User: The target is Sde_1339, a YcgL domain-containing protein from Gammaproteobacteria, and the binder is an antibody Fv.

Target: MIVDIYRSAKKEGMYLYVPRNKALDELPEPLMKQFGRADHSMVLVLTPEKKLARASVEKVIESIENQGFYLQMPPPPESYMNEIPNDKMPR

Starting design: VH: EVKLLESGPGLVAPSESLSITCTISGFSLTDYGVSWIRQPPGKGLEWLGVIYEDGIKLFNSLFKSRLSITRDNSKSQVFLEMDSLQTDDTAMYYCAKIGSENTPDYWGQGTSVTVSS VL: EIVMTQSPKFMSTSIGDRVNITCKATQNVDTSLTWYQQKPGQSPQALIFLAEIRFTGVPARFTGSGSGTDFTLTINNVKSEDLADYFCLQVDDYPFTFGSGTKLEIK

The two are predicted to dock like this:
């Protein structure tokens, strides 16, 4: 499967994976409203062996097959990603 | 077919700890995260926290000091631990698969937890 | 945290009617809003994500609209099986928060 990967100009860390043959104007309006201006980042060949930094290839392929795209959400903000003391004893 | 099933103790005495197991099938924990949500009787839903497929954990700040979420990917299980239970922790507890856009898409049937002496 | 307020709290309607349920956020959540249906004695079922996109298998008579802070779930041609509680959920900012809920009764 060949995909185009776009970076959101609006939301740092948000990426959109679209099948190579699908134009952005074929995507749902509420998706593009969330994503904003899409800056093309790269073309990628997805194979089951491919390792992605922040997603499983299986999840990406399933989303594209079911919805026609995969929206990679930004990582949680550092201010919310916790310094929670894990005070619970191992079980 | 995506399925989640919660298993918990049913009844817990005040000040004790809660342990709930979510057993999943139809997807892998390395592909999708799991969230914990509860519903007190006759009330709305409360998001408790999540463990994402990459192992990142997040907790609702209202419960943060009392919660632990862990998983065993080889057994297809996610675990919720909650300390220092009080009667207002009485609720139906759910686990849910995290789908597209971080949205819970498939929910378990829930397990009822009553906190009473 | 983002507070999600739903209205109405209760609605009684007839089969065949059109129903609007609203959800209001205390701050902009763009289109990061999910709608759920919870039938009596059941767990929630996902209806709509990204404010307007139906999950697979959800009937077309359920539609979502809105962005930012104001969102609407519309149920067209209400059927007896639509008797349920309805909840919104924002997934824009942590902690994720559910709306207060709307109970729909069928006459």
């Amino acid at each position: 499967m060949i995909v185009d990967i776009y970076r959101s100009a609006k939301k740092e860390g948000m990426y959109l994976y679209v099948p190579r043959n699908k134009a952005l104007d074929e995507l749902p309006e509420p998706l593009m409203k969330q994503f904003g201006r899409a800056d093309h980042s790269m073309v990628l060949v997805l194979t089951p062996e491919k390792k992605l930094a922040r997603a499983s290839v299986e999840k990406v392929i399933e989303s594209i097959e079911n919805q026609g795209f995969y929206l990679q959400m930004p990582p949680p903000p550092e201010s919310y990603m916790n310094e929670i003391p894990n005070d619970k004893m191992p079980r | 077919e995506v399925k989640l099933l919660e298993s918990g103790p049913g009844l817990v005495a005040p000040s004790e700890s809660l342990s709930i197991t979510c057993t999943i099938s139809g997807f892998s924990l390395t592909d999708y995260g799991v969230s914990w949500i509860r519903q007190p009787p006759g009330k709305g839903l409360e998001w408790l926290g999540v463990i994402y497929e990459d192992g990142i954990k997040l907790f609702n700040s209202l419960f943060k000091s009392r919660l632990s979420i862990t998983r065993d990917n080889s057994k297809s299980q996610v675990f919720l631990e909650m300390d220092s239970l009080q009667t207002d922790d009485t609720a139906m507890y759910y686990c849910a698969k995290i789908g597209s856009e971080n949205t819970p898409d498939y929910w378990g049937q829930g397990t009822s937890v009553t906190v009473s002496s | 945290e983002i507070v999600m307020t739903q209205s109405p709290k209760f609605m009684s309607t007839s089969i065949g009617d059109r129903v609007n349920i609203t959800c209001k956020a205390t701050q902009n959540v763009d289109t990061s809003l999910t709608w759920y249906q919870q039938k009596p004695g059941q767990s929630p079922q996902a209806l709509i994500f990204l404010a307007e996109i139906r999950f697979t298998g959800v009937p077309a008579r359920f539609t979502g609209s809105g962005s930012g802070t104001d969102f609407t779930l519309t149920i067209n041609n209400v059927k007896s099986e639509d008797l349920a509680d309805y909840f919104c959920l924002q997934v824009d900012d942590y902690p994720f928060t559910f709306g207060s809920g709307t109970k729909l009764e069928i006459k």

Where does the antibody sit?

Reply: It covers parts of the target's helices, a strand and nearby loops. Broadly, the heavy chain faces target S56, K59, E62 and M73, the light chain faces K10, K11 and the region from P28 to Q34, and both reach P76 and Y80. Numbering is sequential along each chain, with no antibody scheme applied. All structures and binding effects here are computed, and only experiments could confirm them.

User: What do heavy D54Y and K57F do in CDR-H2?

Reply: They give a better predicted binder. Neither original residue has a stable contact, whereas heavy Y54 lies against target R54 and heavy F57 grazes target M81 and I84. Light P95 loses target Y80. An aromatic ring can rest against arginine's flat end, which may help, but the two changes cannot be credited separately. This variant becomes the reference, the design that changes are built on and compared with.

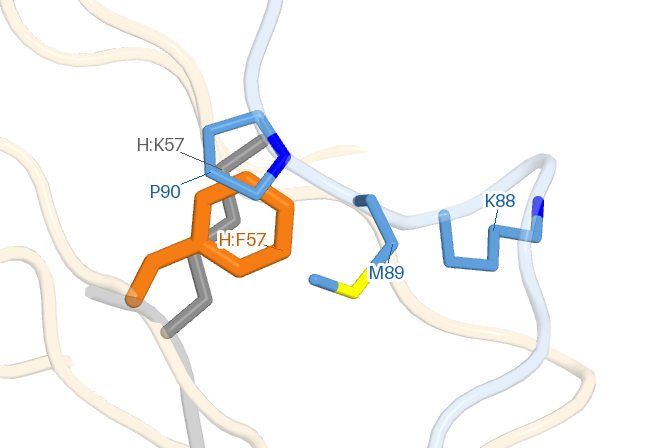
Heavy K57F is shown with target K88, M89 and P90, with the old side chain gray, the new one orange and the target's residues blue. Throughout, dashed lines are the polar contacts of just the one model drawn; a bond that most other predictions lack is treated as absent in the text.

User: What about light F49I in the framework with light Y94H in CDR-L3?

Reply: This is a far poorer predicted binder. In the reference, light F49 rests on target Q67, and light Y94 on target P76, P77 and Y80. The variant cannot be placed reliably, so its contacts are unknown. Both replacements are smaller and may cover those surfaces less well.

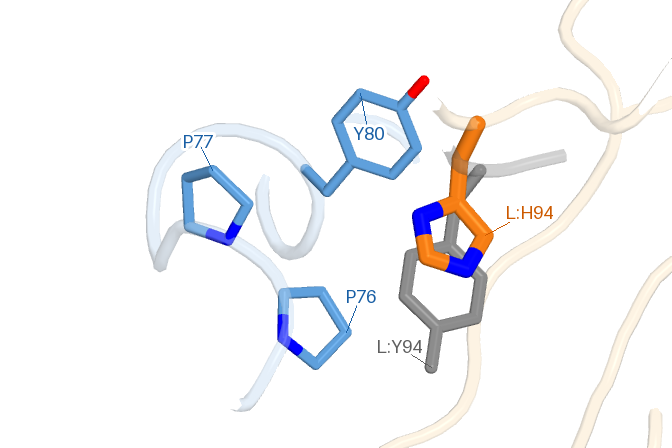
Light Y94H appears beside target P76, P77 and Y80.

User: And light L50G in CDR-L2, with D92G and Y94L in CDR-L3?

Reply: Again the result is a much poorer predicted binder, with no dependable pose. The changes remove the leucine that meets target L31 and F69, the charge that pairs with target K11, and the ring beside the target's prolines. Any of these losses could matter.

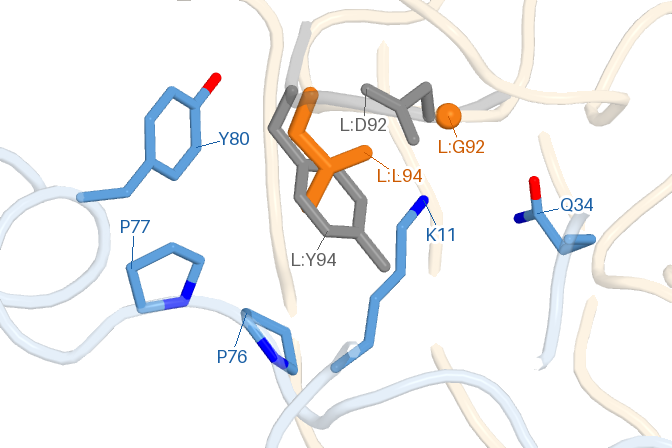
Light Y94L and D92G are overlaid on the reference pose, with target K11, Q34, P76, P77 and Y80.

User: How about heavy G55S in CDR-H2, light D30E in CDR-L1 and light Y94P?

Reply: Together they make a far poorer predicted binder, whose placement is uncertain. In the reference, heavy G55 has no lasting contact, while light D30 forms salt bridges with target K10 and K11. Glutamate keeps that charge, so proline replacing the tyrosine is a plausible cause, though unproven.

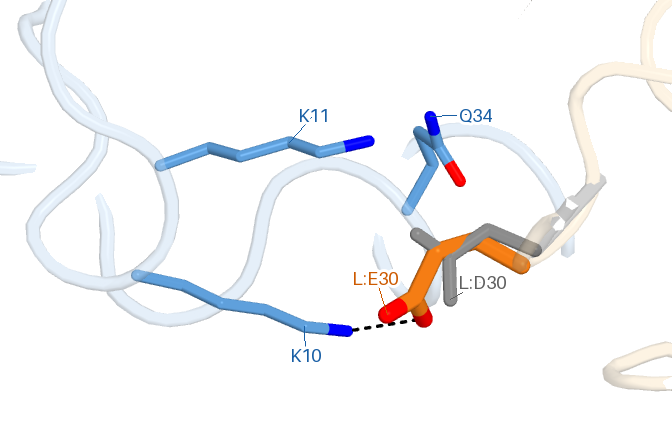
Light D30E is drawn with target K10, K11 and Q34.

User: What happens with heavy I98L and E101Q in CDR-H3?

Reply: The variant is a comparable predicted binder, so the reference stays. Heavy L98 loses isoleucine's faint contact with target K59. Heavy Q101 still lies against target L71 and M73 and adds a hydrogen bond to Q34. Meanwhile heavy N102 loses target M73, and light I53 loses target P30. Gains and losses may cancel.

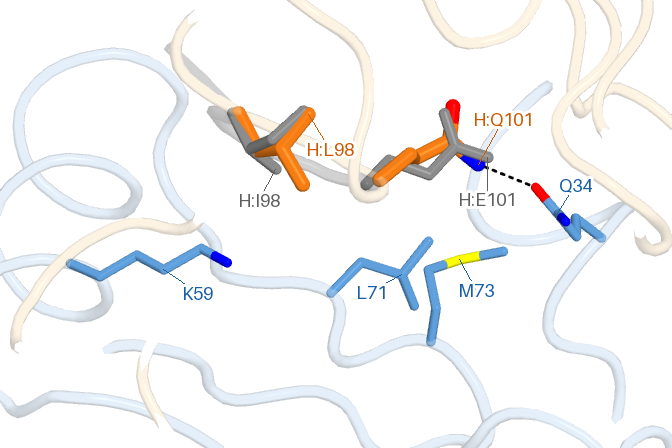
Heavy E101Q and I98L appear with target Q34, K59, L71 and M73.

User: What about heavy G99W and S100D in that loop, plus light Y94M?

Reply: That yields a much poorer predicted binder, with no trustworthy pose. In the reference, heavy G99 skims target K59 and heavy S100 hydrogen-bonds to target Q67, so added bulk or charge may fit badly. Histidine, leucine, proline and methionine at light 94 all accompany large setbacks. This suggests the tyrosine matters, although none of these variants changes it alone.

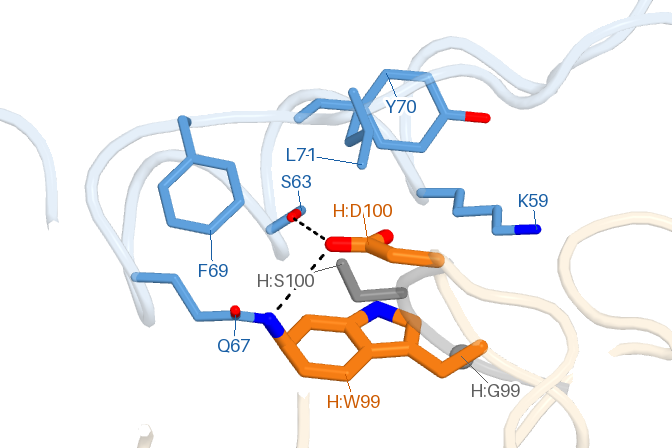
Heavy S100D and G99W are shown with target K59, S63, Q67 and Y70.

User: What does light S32A in CDR-L1 do alone?

Reply: It makes a better predicted binder and is carried into the reference. Serine hydrogen-bonds to target Q34, and alanine does so through its backbone. Light D30 and L50 now also settle against target Q34, and heavy E101 gains a hydrogen bond to target Q67. Removing the hydroxyl probably lets the light chain close around the target's Q34.

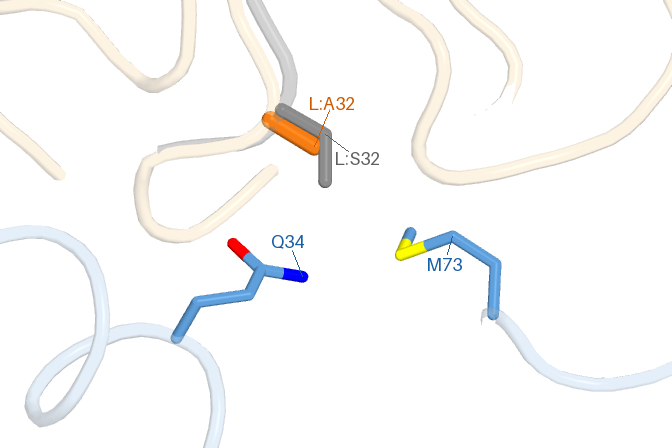
Light S32A is drawn beside target Q34 and M73.

User: And heavy Y32F in CDR-H1, heavy E53D in CDR-H2 and light L50F?

Reply: Those changes produce a far poorer predicted binder. Heavy F32 still touches target K59 but lacks the hydroxyl that bonds to E62. The shorter heavy D53 keeps the salt bridge to target K59. Light F50 retains target L31 and Q34 but trades F69 for L71. Among other shifts, heavy D31 stops packing against target S56 and E58, and heavy S100 loses a hydrogen bond to target S63. Individually conservative changes may together disturb the fit.

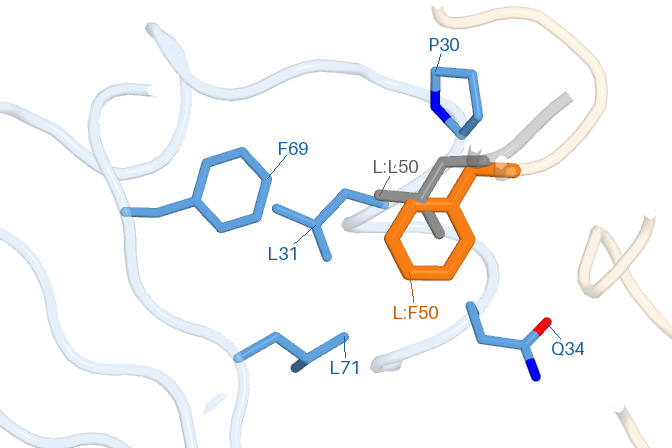
Light L50F appears among target P30, L31, Q34, F69 and L71.

User: How does heavy I56V in CDR-H2 fare?

Reply: As a predicted binder it is about level with the reference, and it is not kept. Both side chains touch target M81, so isoleucine's extra carbon seems to add little.

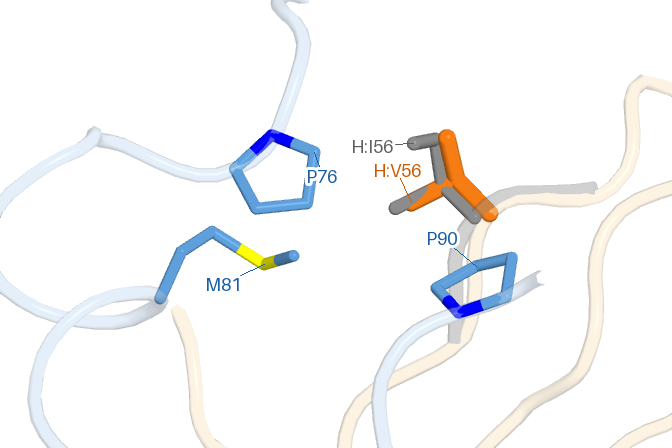
Heavy I56V is shown with target P76, M81 and P90.

User: What about heavy I56G with light D30W and, in CDR-L3, light V91I?

Reply: This variant is a better predicted binder and becomes the reference. Heavy G56 gives up target M81. Light W30 loses the salt bridges to target K10 and K11 and lies against K10 and Q34, while light I91, like valine, only brushes target M73.

The pose also shifts. Heavy S100 exchanges hydrogen bonds to target S63 and Q67 for packing against K59 and S63. Heavy E101 leaves target L71, whose backbone now hydrogen-bonds to heavy N102. The gain could come from tryptophan's broad surface, the new seating or both.

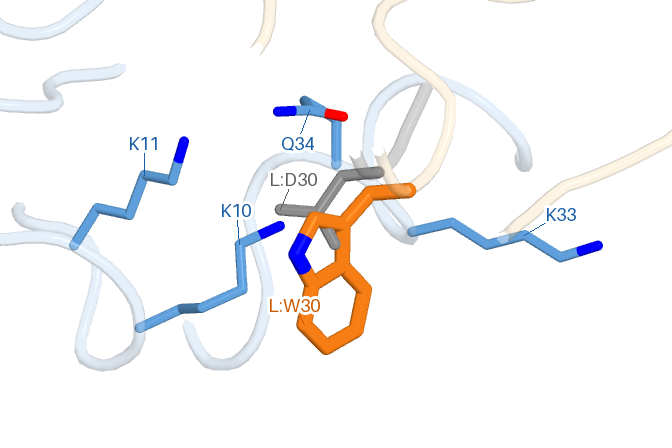
Light D30W is drawn with target K10, K11, K33 and Q34.

User: What comes of heavy T30S in CDR-H1 with light L50G?

Reply: A much poorer predicted binder results. Heavy 30 scarcely reaches target S56 either way. Light G50, however, loses leucine's contacts with target L31, Q34 and F69 and merely grazes P30. Light T31 and A32 lose their backbone hydrogen bonds to target Q34, and light T31 also leaves target K33. Uncovering this largely hydrophobic patch is the likelier cause.

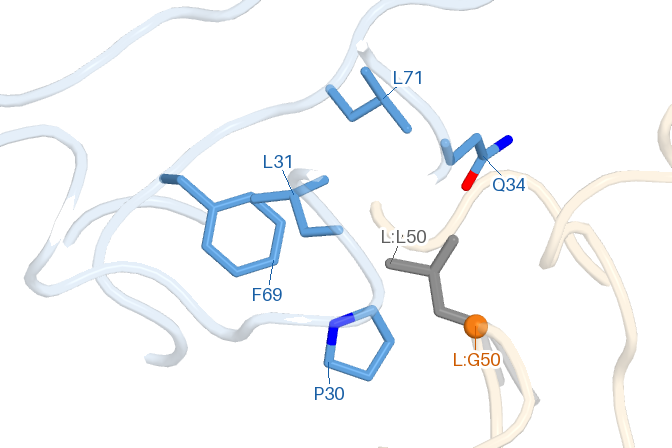
Light L50G appears with target P30, L31, Q34, F69 and L71.

User: And heavy Y54W?

Reply: It is a similar predicted binder, so tyrosine stays. Tryptophan keeps target R54 and also reaches P75, P76 and S79. The contacts do not explain why this wider reach brings no clear gain.

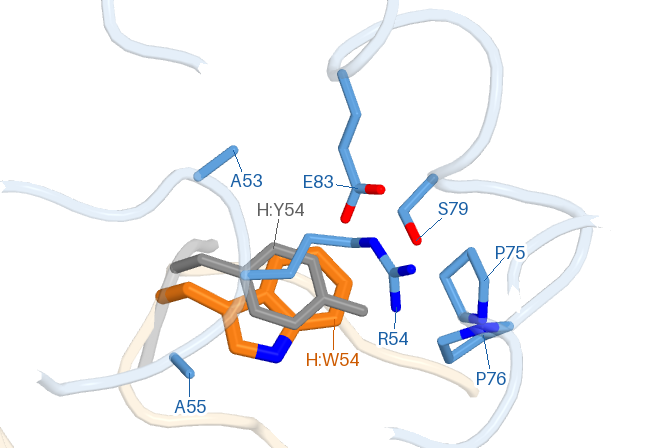
Heavy Y54W is shown with target R54, P75, P76 and S79.

User: What does heavy L58F in CDR-H2 do?

Reply: The variant is neither a clearly better nor a poorer predicted binder, and leucine remains. Leucine meets target P76, and phenylalanine adds P77, which light Y94 now touches too. Leucine may already provide enough cover here.

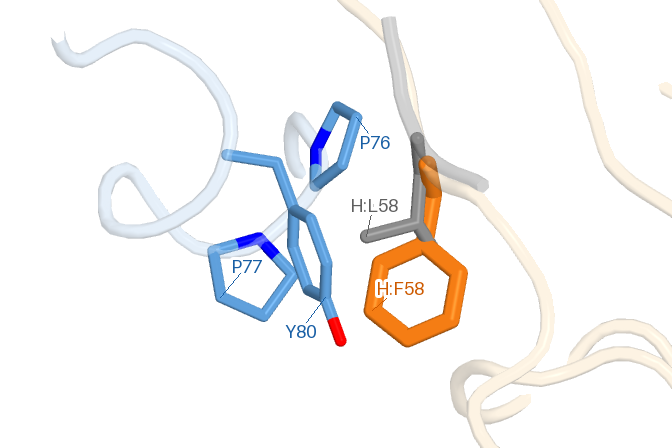
Heavy L58F is drawn beside target P76, P77 and Y80.

User: How about heavy I51K in the same loop?

Reply: It gives a roughly equivalent predicted binder and is not adopted. Neither residue holds a contact with the target, which may be why the charge is tolerated.

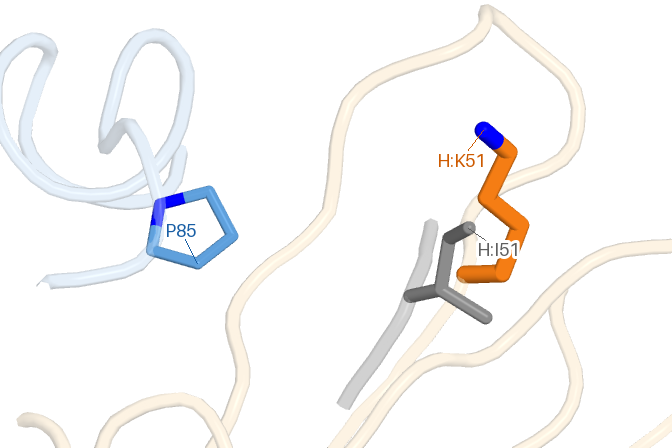
Heavy I51K appears with target P85.

User: What happens with light A32H?

Reply: This is a far poorer predicted binder, so alanine stays. Histidine keeps the backbone hydrogen bond to target Q34, adds a side-chain one and presses against Q34 and M73. But heavy S100 loses target S63, and heavy N102 loses its bond to target L71. Since alanine also outperforms serine, a larger or more polar residue here may disturb the overall seating despite its local contacts.

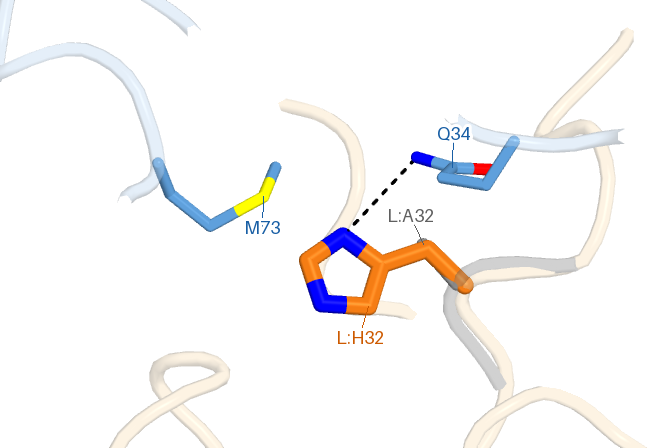
Light A32H is shown with target Q34 and M73.

User: Which design is best overall?

Reply: The one carrying heavy D54Y, I56G and K57F with light D30W, S32A and V91I. It is a far better predicted binder than the start, and its interface is modelled with confidence.

Final design: VH: EVKLLESGPGLVAPSESLSITCTISGFSLTDYGVSWIRQPPGKGLEWLGVIYEYGGFLFNSLFKSRLSITRDNSKSQVFLEMDSLQTDDTAMYYCAKIGSENTPDYWGQGTSVTVSS VL: EIVMTQSPKFMSTSIGDRVNITCKATQNVWTALTWYQQKPGQSPQALIFLAEIRFTGVPARFTGSGSGTDFTLTINNVKSEDLADYFCLQIDDYPFTFGSGTKLEIK

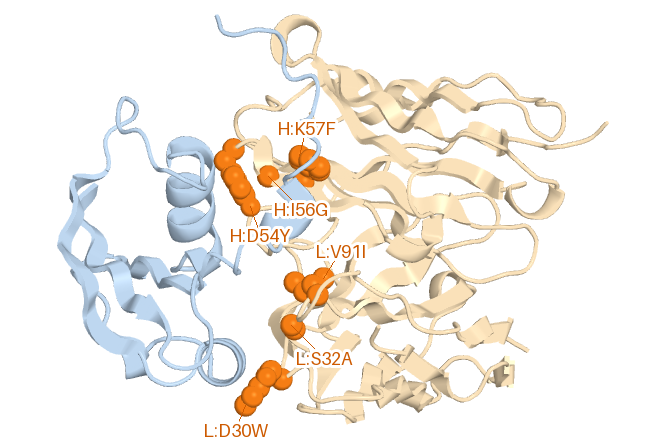
The whole final complex is shown with the target pale blue, the binder pale orange and side chains that differ from the start as orange spheres.

User: What does this target want from a binder?

Reply: The predictions favor a light chain fitted closely around target Q34, with a small alanine at light 32 and a hydrophobic leucine at light 50 covering target L31 and F69. With less certainty, because these positions change alongside others, they favor light W30 against target K10, an acidic light D92 at target K11, and an aromatic light Y94 on target P76.

On the heavy chain, the favored design holds target K59 and E62 with heavy Y32 and E53, and meets target S63 and L71 with the compact, polar heavy S100 and N102. Tyrosine or tryptophan at heavy 54 suits target R54, heavy F57 lies against target Y80 and E83, and leucine or phenylalanine at heavy 58 covers target P76.

The predictions argue against histidine at light 32 and, more tentatively, against glycine or phenylalanine at light 50, replacing light Y94, or adding bulk and charge at heavy 99 and 100. They favor keeping both chains well seated over simply adding contacts.